# Fitting a nanobody to an acidic, partly hydrophobic site on a Natrialba protein

How do you cover exposed hydrocarbon when it sits right beside charged groups that prefer to stay in water? That is the problem at this site on the halobacterial output domain-containing protein from Natrialba, where leucines and isoleucines lie among several aspartates and an arginine.

Target sequence, possibly one domain of the protein: MDSELGQQKNARTASSTTVHREFELSRSASLAAIETVATAADCDPTELVPLYEVIDPDALDALFGSQSDLADPETRISFGYEGFSVIMARHGQKLTVKASQQAE

Starting nanobody: QVQLQESGGGLVQAGGSLRLSCAASAAVSSFSYVGWYRQAPGKERAAAAAALGGITVYAADSVKGRFTISRDNAKNTVYLQMNSLKPEDTAVYYCAALTRYDKSRPYWGQGTQVTVSS

Structure prediction before any mutation:
Amino acid sequence: MDSELGQQKNARTASSTTVHREFELSRSASLAAIETVATAADCDPTELVPLYEVIDPDALDALFGSQSDLADPETRISFGYEGFSVIMARHGQKLTVKASQQAE
Amino acid sequence: QVQLQESGGGLVQAGGSLRLSCAASAAVSSFSYVGWYRQAPGKERAAAAAALGGITVYAADSVKGRFTISRDNAKNTVYLQMNSLKPEDTAVYYCAALTRYDKSRPYWGQGTQVTVSS
């Protein structure tokens, strides 16, 4: 971790099996999911199975998008990706993404 | 271009089940997204459950495990199976879809009323 820990916007533990991130709604929801899971898996995002093999990334973006007719201010979903349970929630103008390693 | 028409709503007692239908004027196999939305009295319309590709996801924890989305390509219809209904499920239910050919243009149905009595 960098020496400026008190200024971090996102709180997470290195090598954690659970990562919780917060994003602005201008950020694509599909990319937010990929970045959060890559962090939880401690790998480069390009090493992950392409998200479209699991869930339609354009549809995910439409569900959470700030300017989509489909979006609403309070939306929460979950799905499995790369062995993680991914929970995504919109609360007003923020998107949160939590990736937790699935129990076997 | 795509028309959606819901049916199957009505009055049901708590603990009961209903299956809503969403008949489409385009092939349902072309839908990359199907969502079921609901608007309860005095509330804004909100997502309840969606199918993103072949996966049902739940926008509301209160419907998890009780609602299931399925498709019948031969009948060109999307279904919402609602089980173990509760009075708080009372709402107007709408289906919405995106096609894989124009993901910027959502299509909406007209809505069907579901009323769950205790």
């Amino acid at each position: 971790m960098d020496s400026e820990l008190g200024q971090q916007k996102n709180a997470r533990t290195a090598s954690s099996t659970t990562v919780h991130r917060e994003f602005e709604l201008s950020r694509s929801a599909s990319l937010a999911a990929i970045e959060t899971v890559a962090t939880a898996a401690d790998c480069d995002p390009t090493e992950l199975v392409p998200l479209y093999e699991v869930i339609d990334p354009d549809a995910l973006d439409a569900l959470f998008g700030s300017q989509s007719d489909l979006a609403d201010p309070e939306t929460r979903i979950s799905f499995g990706y790369e062995g993680f349970s991914v929970i995504m929630a919109r609360h007003g103008q923020k998107l949160t993404v939590k990736a937790s390693q699935q129990a076997e | 271009q795509v028309q959606l028409q819901e049916s199957g709503g009505g009055l049901v007692q708590a603990g009961g089940s209903l299956r809503l239908s969403c008949a489409a004027s385009a092939a349902v196999s072309s839908f990359s997204y199907v969502g079921w939305y609901r608007q309860a009295p005095g509330k804004e319309r909100a997502a309840a459950a969606a199918a993103l590709g072949g996966i049902t996801v739940y926008a509301a924890d209160s419907v998890k495990g009780r609602f299931t989305i399925s498709r019948d390509n031969a009948k060109n219809t999307v279904y919402l199976q609602m089980n173990s209904l509760k009075p708080e499920d009372t709402a107007v239910y709408y289906c919405a879809a995106l096609t894989r050919y124009d993901k910027s243009r959502p299509y909406w149905g007209q809505g069907t009323q579901v009323t769950v009595s205790s």

All structures here are computed, and every effect on binding is a prediction model's judgment of the interface, not a measurement. Residues belong to the nanobody unless marked as the target's. Each trial modifies the running best, initially the starting design, and is compared with it.

## Trial 1: L98Y

L98 in CDR3 rests against target A62 and L70. With tyrosine there, the design is a poorer predicted binder. The model cannot place it reliably, so new contacts are unknown, but the larger ring may not fit.

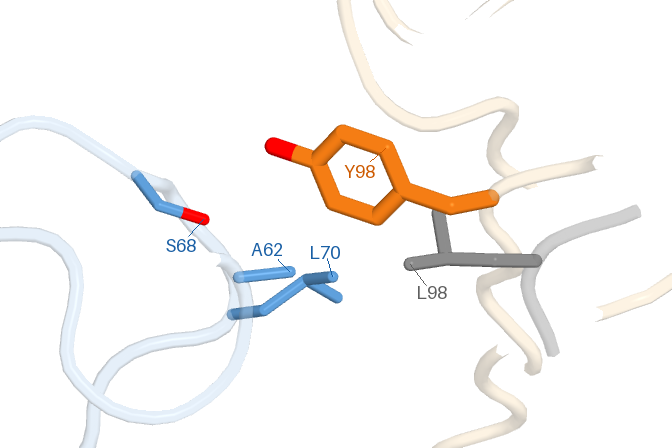
L98Y near target A62, S68 and L70, with the old side chain gray, the new one orange and target residues blue. Here and below, any dashes link polar atoms that lie close in one sampled model; the discussion ignores those that don't recur across predictions.

## Trial 2: Y33R + L52I + Y58L

Y33 in CDR1 contacts target L63 and L70. In CDR2, L52 meets target I55, A59 and L60, while Y58 grazes target R76 and I77. The combination is predicted to weaken binding. No dependable complex emerges, and no substitution can be singled out.

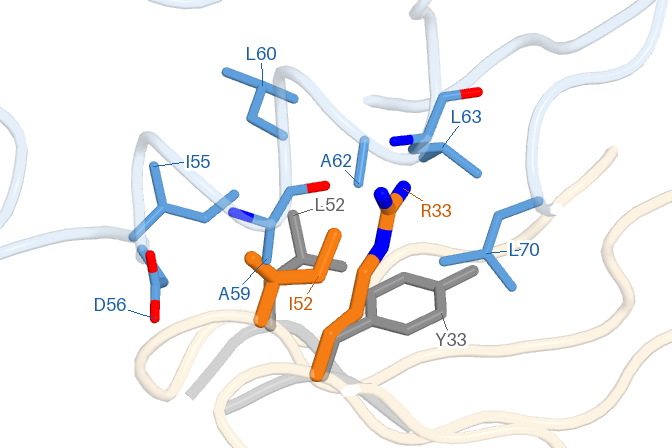
Y33R and L52I, laid onto the earlier pose, near target I55, A59, L60, L63 and L70.

## Trial 3: I55H + Y58M + P106R

In CDR2, I55 brushes target V54 and Y58 skims target R76 and I77, while P106 in CDR3 lies against target L70. This variant is less likely to bind, by the model. Its placement is uncertain, though putting a long cation beside leucine is a plausible cost.

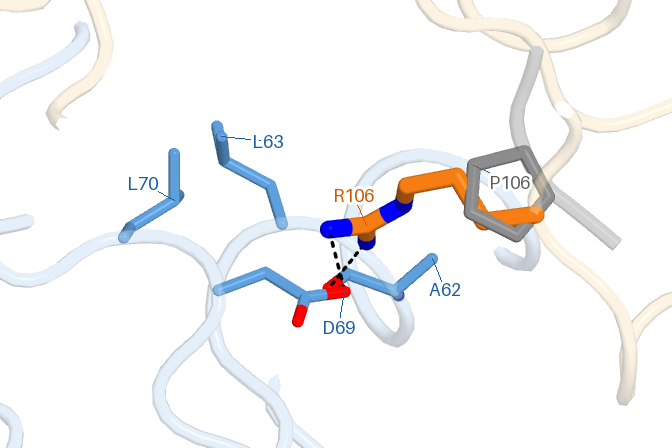
P106R near target A62, L63, D69 and L70.

## Trial 4: Y33K

Only Y33, the ring against target L63 and L70, changes here. Lysine is expected to reduce affinity. The model settles on no clear arrangement, but a flexible, charged chain probably covers these leucines less well than a ring.

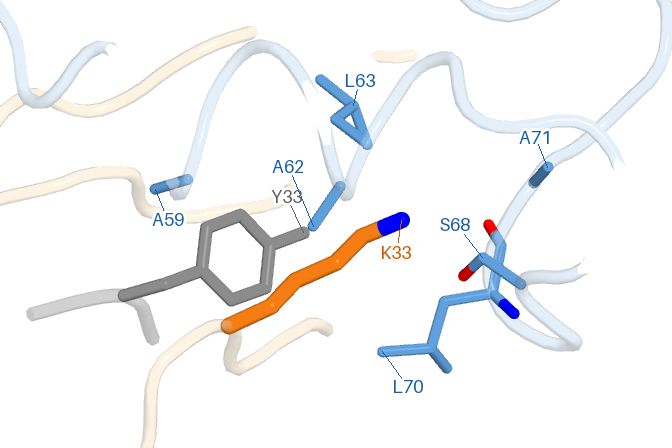
Y33K near target A59, A62, L63 and L70.

## Trial 5: L52F + P106Y

L52 sits against target I55, A59 and L60, and P106 against target L70. Making both aromatic is predicted to diminish binding. Crowding is one possibility, with no trustworthy structure to confirm it.

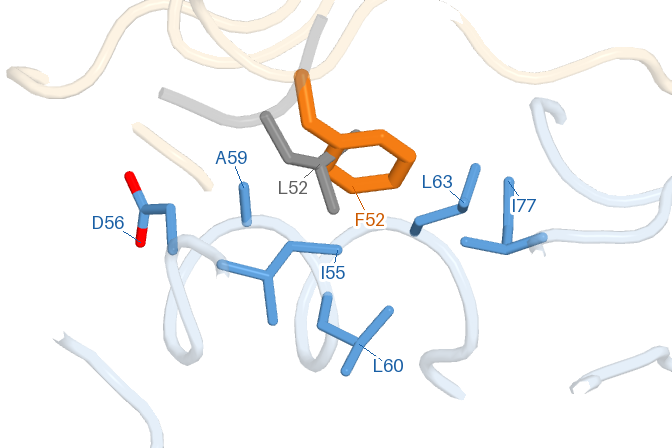
L52F near target I55, A59, L60 and I77.

## Trial 6: S32N + Y33Q + A59P

S32 in CDR1 lightly touches target D56 and A59, and Y33 covers target L63 and L70. The nanobody's own A59, in CDR2, just reaches target T75 and R76. The result is a poorer predicted binder, with an unresolved binding mode. Either losing the ring or constraining the backbone with proline could contribute.

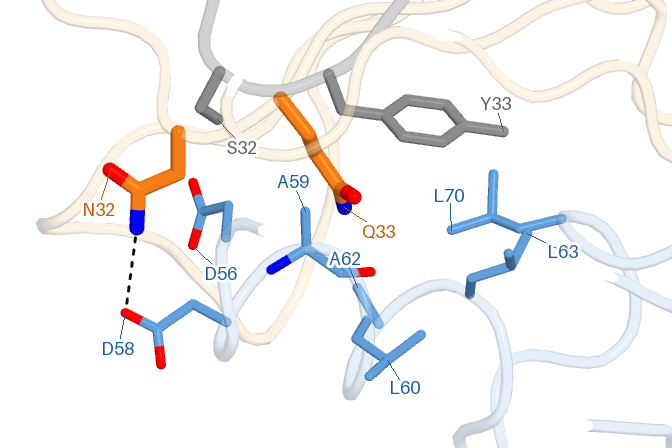
Y33Q and S32N near target D56, A59, L63 and L70.

## Trial 7: L52I + Y58G

L52 contacts target I55, A59 and L60, whereas Y58 hardly engages target R76 and I77. The pair is predicted to strengthen binding and becomes the running best.

I52 keeps leucine's partners and adds target D56. G58 remains marginal, but neighboring V57 gains a backbone-to-backbone hydrogen bond with target S78, perhaps because removing the ring lets the chains approach. L52I also appeared in trial 2, so its companions evidently matter.

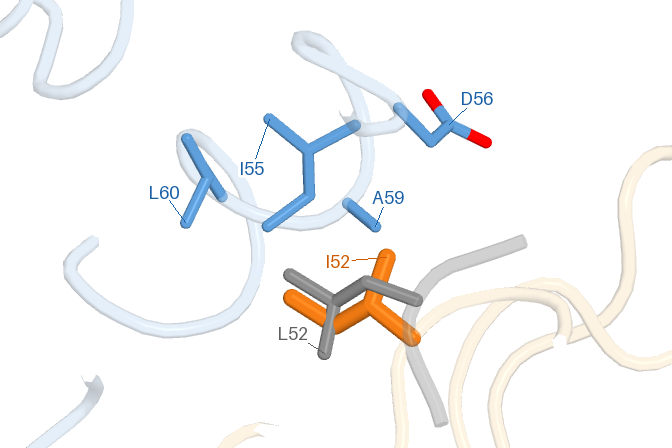
L52I near target I55, D56, A59 and L60.

## Trial 8: I55N

The nanobody's I55 makes only glancing contact with target V54. Asparagine is expected to enhance affinity and is carried forward. N55 finds no lasting partner, framework A47 gains contact with target T75, and K103 in CDR3 loses a salt bridge to target D56. These changes do not clearly explain the gain.

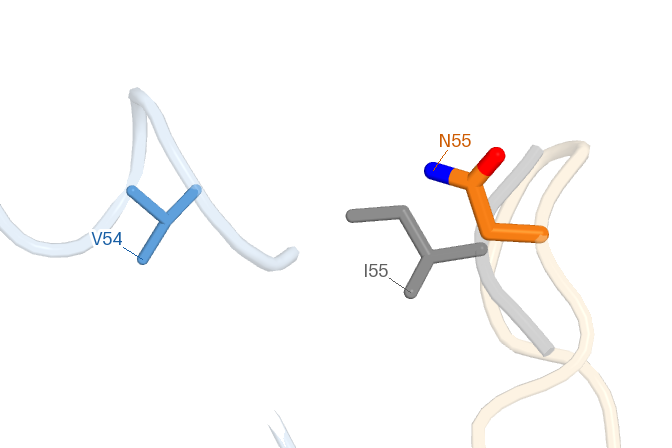
I55N near target V54.

## Trial 9: Y33A + A50L + K103R

Y33 lies on target L63 and L70, A50 in CDR2 grazes target I77, and K103 forms a salt bridge with target D58. Predicted binding is essentially unchanged, so the running best stands.

A33 only brushes target A59, L50 skims target T75 and I77, and R103 pairs with both target D56 and D58. The extra charge pairing may offset the lost ring.

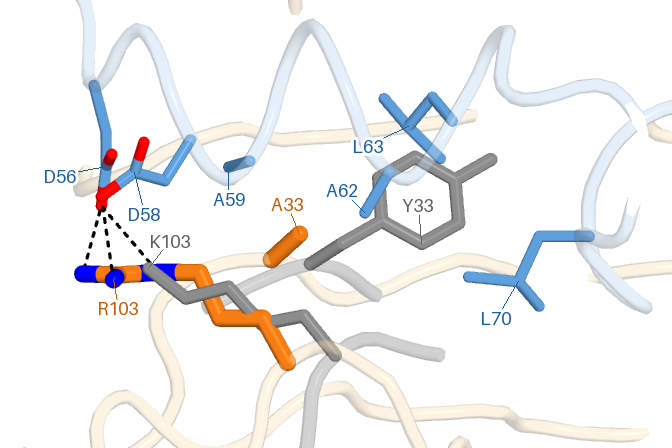
K103R and Y33A near target D56, D58, A59, L63 and L70.

## Trial 10: Y33E + I52V

Y33 meets target L63 and L70, and I52 meets target I55, D56, A59 and L60. By the model, this variant is far less likely to bind. It has no reliable placement. Glutamate plausibly suits neither the leucines nor the acidic surroundings, and the shorter valine may add to the loss.

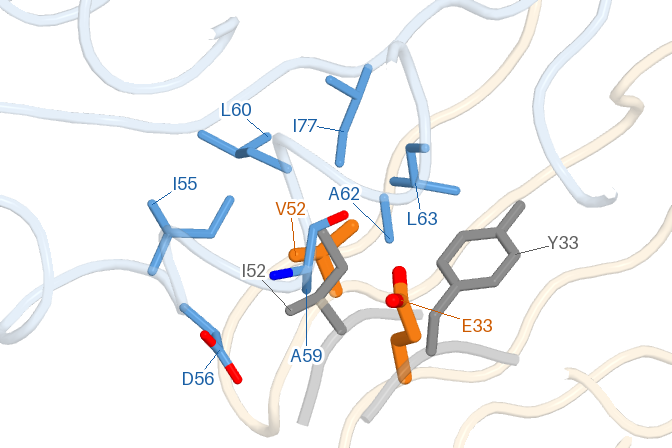
I52V and Y33E near target I55, D56, L60 and L63.

## Trial 11: Y33H + L98R

Y33 and L98 share target L70 and also touch target L63 and A62, respectively. Replacing both is predicted to weaken binding sharply. No convincing complex forms in the model, possibly because both replacements bring polar groups to a hydrocarbon surface.

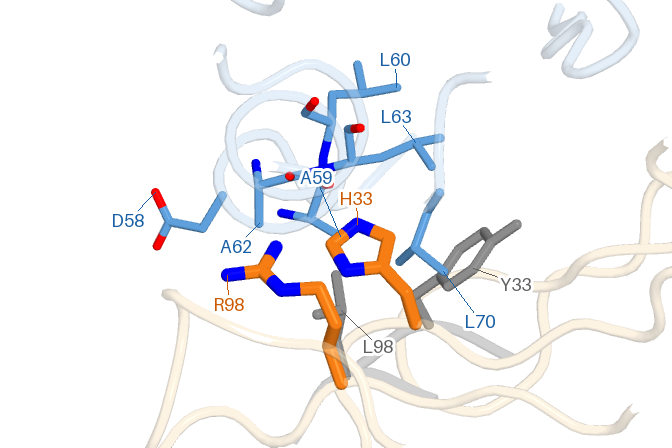
L98R and Y33H, laid onto the earlier pose, near target A62, L63 and L70.

## Trial 12: S32D + Y33K

S32 sits at the fringe of target D56 and A59, while Y33 contacts target L63 and L70. These substitutions are expected to reduce affinity greatly. The geometry is uncertain, but Y33K was already unfavorable alone, and D32 may repel target D56.

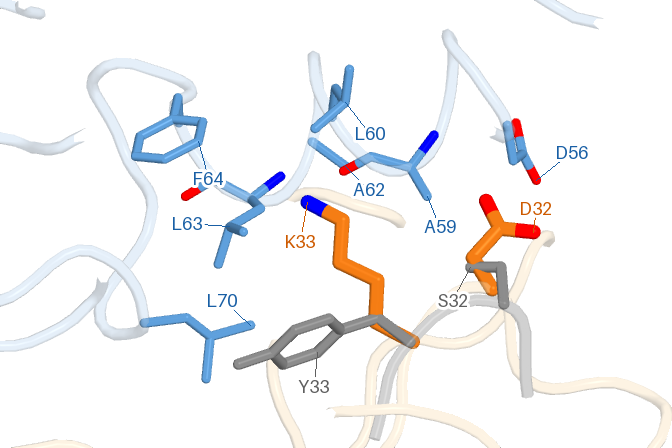
Y33K and S32D, laid onto the earlier pose, near target D56, A59, L63 and L70.

## Trial 13: I52V + G58K + L98M

I52 touches target I55, D56, A59 and L60, G58 skims target R76 and I77, and L98 meets target A62 and L70. The variant is a poorer predicted binder.

V52 trades target D56 and L60 for target I77, M98 keeps leucine's partners, and K58 makes a backbone hydrogen bond with target R76. Despite some added packing elsewhere, V57 loses its bond to target S78 and framework D61 its salt bridge to target R76. Lysine beside that arginine may be electrostatically costly.

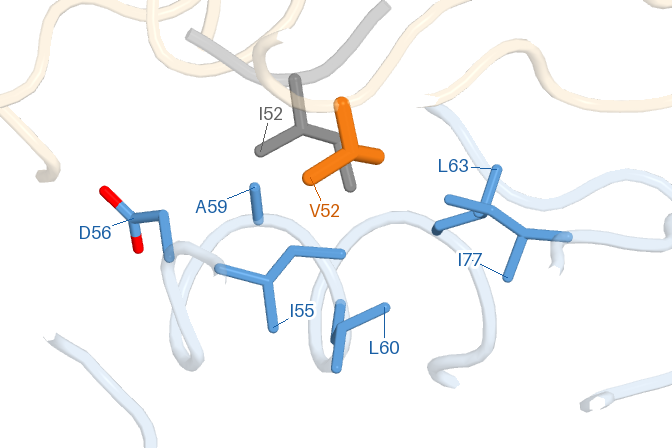
I52V near target I55, D56, A59, L60 and I77.

## Trial 14: Y33F + N55V + G58D

Y33 contacts target L63 and L70, N55 has no consistent partner, and G58 scarcely reaches target R76 and I77. Together the substitutions are predicted to boost binding greatly, giving a new running best.

F33 retains target L70, and V55 nestles against target I55, I77 and F79. The nanobody's D58 lies along target R76, forming a salt bridge and a backbone-to-backbone hydrogen bond. S32, I52 and L98 gain contacts with target D56, I77 and A59, respectively.

The V57 hydrogen bond and D61 salt bridge disappear, as in trial 13. Complementary charge and broader hydrophobic contact probably outweigh those losses here, though no substitution is tested alone.

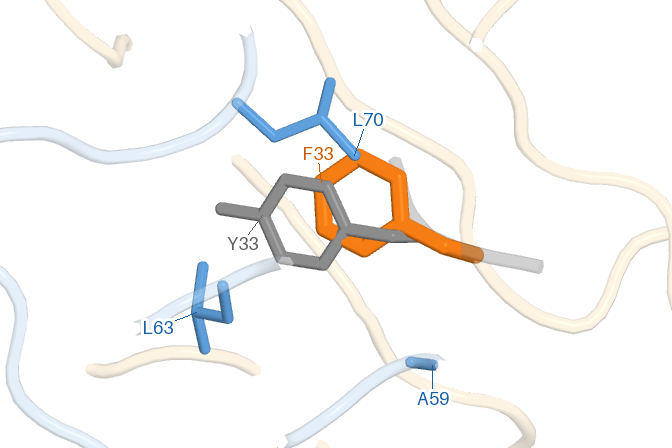
Y33F near target A59, L63 and L70.

## Trial 15: V57A + A96L + K103R

V57 rests on target I77, A96 in CDR3 grazes target L70, and K103 pairs with target D58. This set is predicted to diminish binding substantially.

A57 and R103 keep those partners and L96 presses on target L70, but L98 loses target A59 and framework W108 its packing against target D69. The bulkier L96 may displace its neighbors, while alanine may cover target I77 less well.

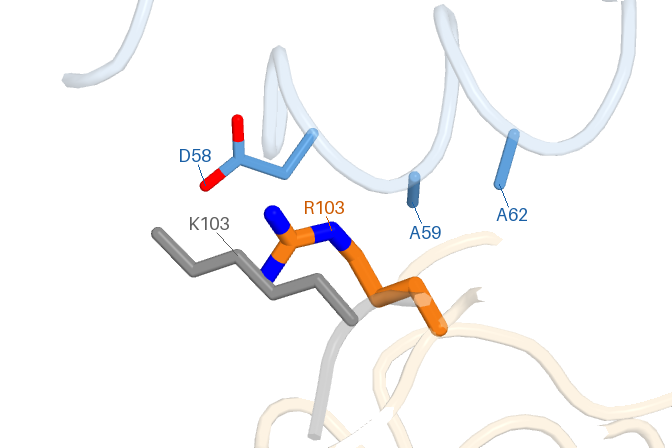
K103R near target D58, A59 and A62.

## Trial 16: T56E + R105K

T56 in CDR2 brushes target I77, and R105 in CDR3 has no stable target contact. Expected affinity stays about the same, and neither substitution is kept. V57 loses contact with target I77, but both new residues remain peripheral, which may explain the tolerance.

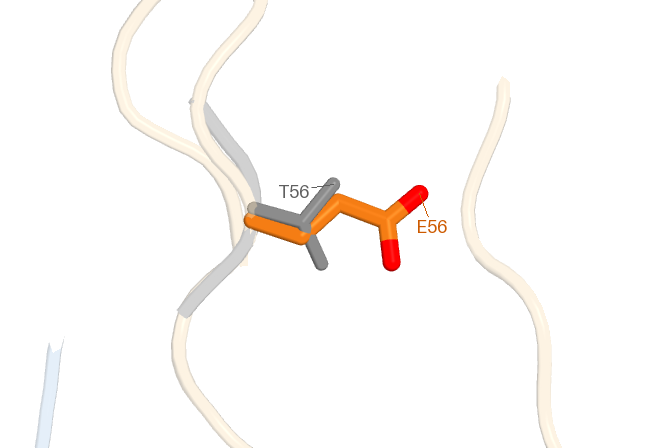
T56E, with no target residue close enough to be drawn.

## The resulting design and what the target favors

The best design overall comes from trial 14. It carries Y33F + L52I + I55V + Y58D relative to the start and is a far better predicted binder, with a confidently modelled interface.

Final sequence: QVQLQESGGGLVQAGGSLRLSCAASAAVSSFSFVGWYRQAPGKERAAAAAAIGGVTVDAADSVKGRFTISRDNAKNTVYLQMNSLKPEDTAVYYCAALTRYDKSRPYWGQGTQVTVSS

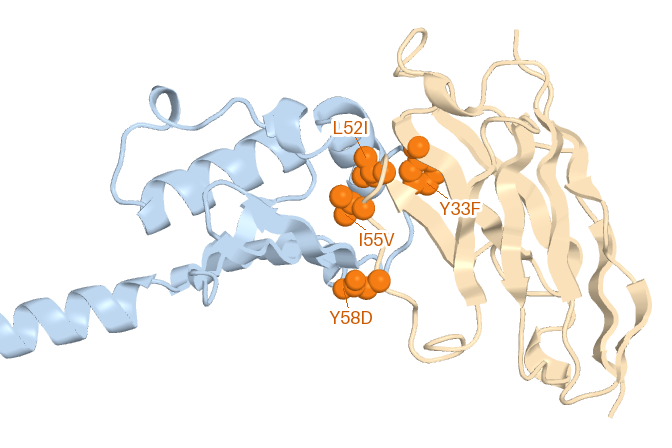
The final complex, with the target pale blue, the nanobody pale orange and side chains that differ from the start as orange spheres.

The predictions favor a largely nonpolar enclosure for target L70, built from F33, L98, P106 and framework Y37 and W108. They also favor branched aliphatic residues, I52, V55 and V57, over the patch around target I55 and I77. Charge works where it has a partner: nanobody D58 with target R76, and K103 with target D58. Hydrogen bonds from Y37 to the target L70 backbone and from the A47 backbone to target D72 add framework support.

The predictions argue against charged or strongly polar replacements at 33 and against tyrosine at 98. More tentatively, since these changes came in combinations, they favor keeping I52, V57, L98 and P106, and avoiding lysine at 58 or extra bulk at 96.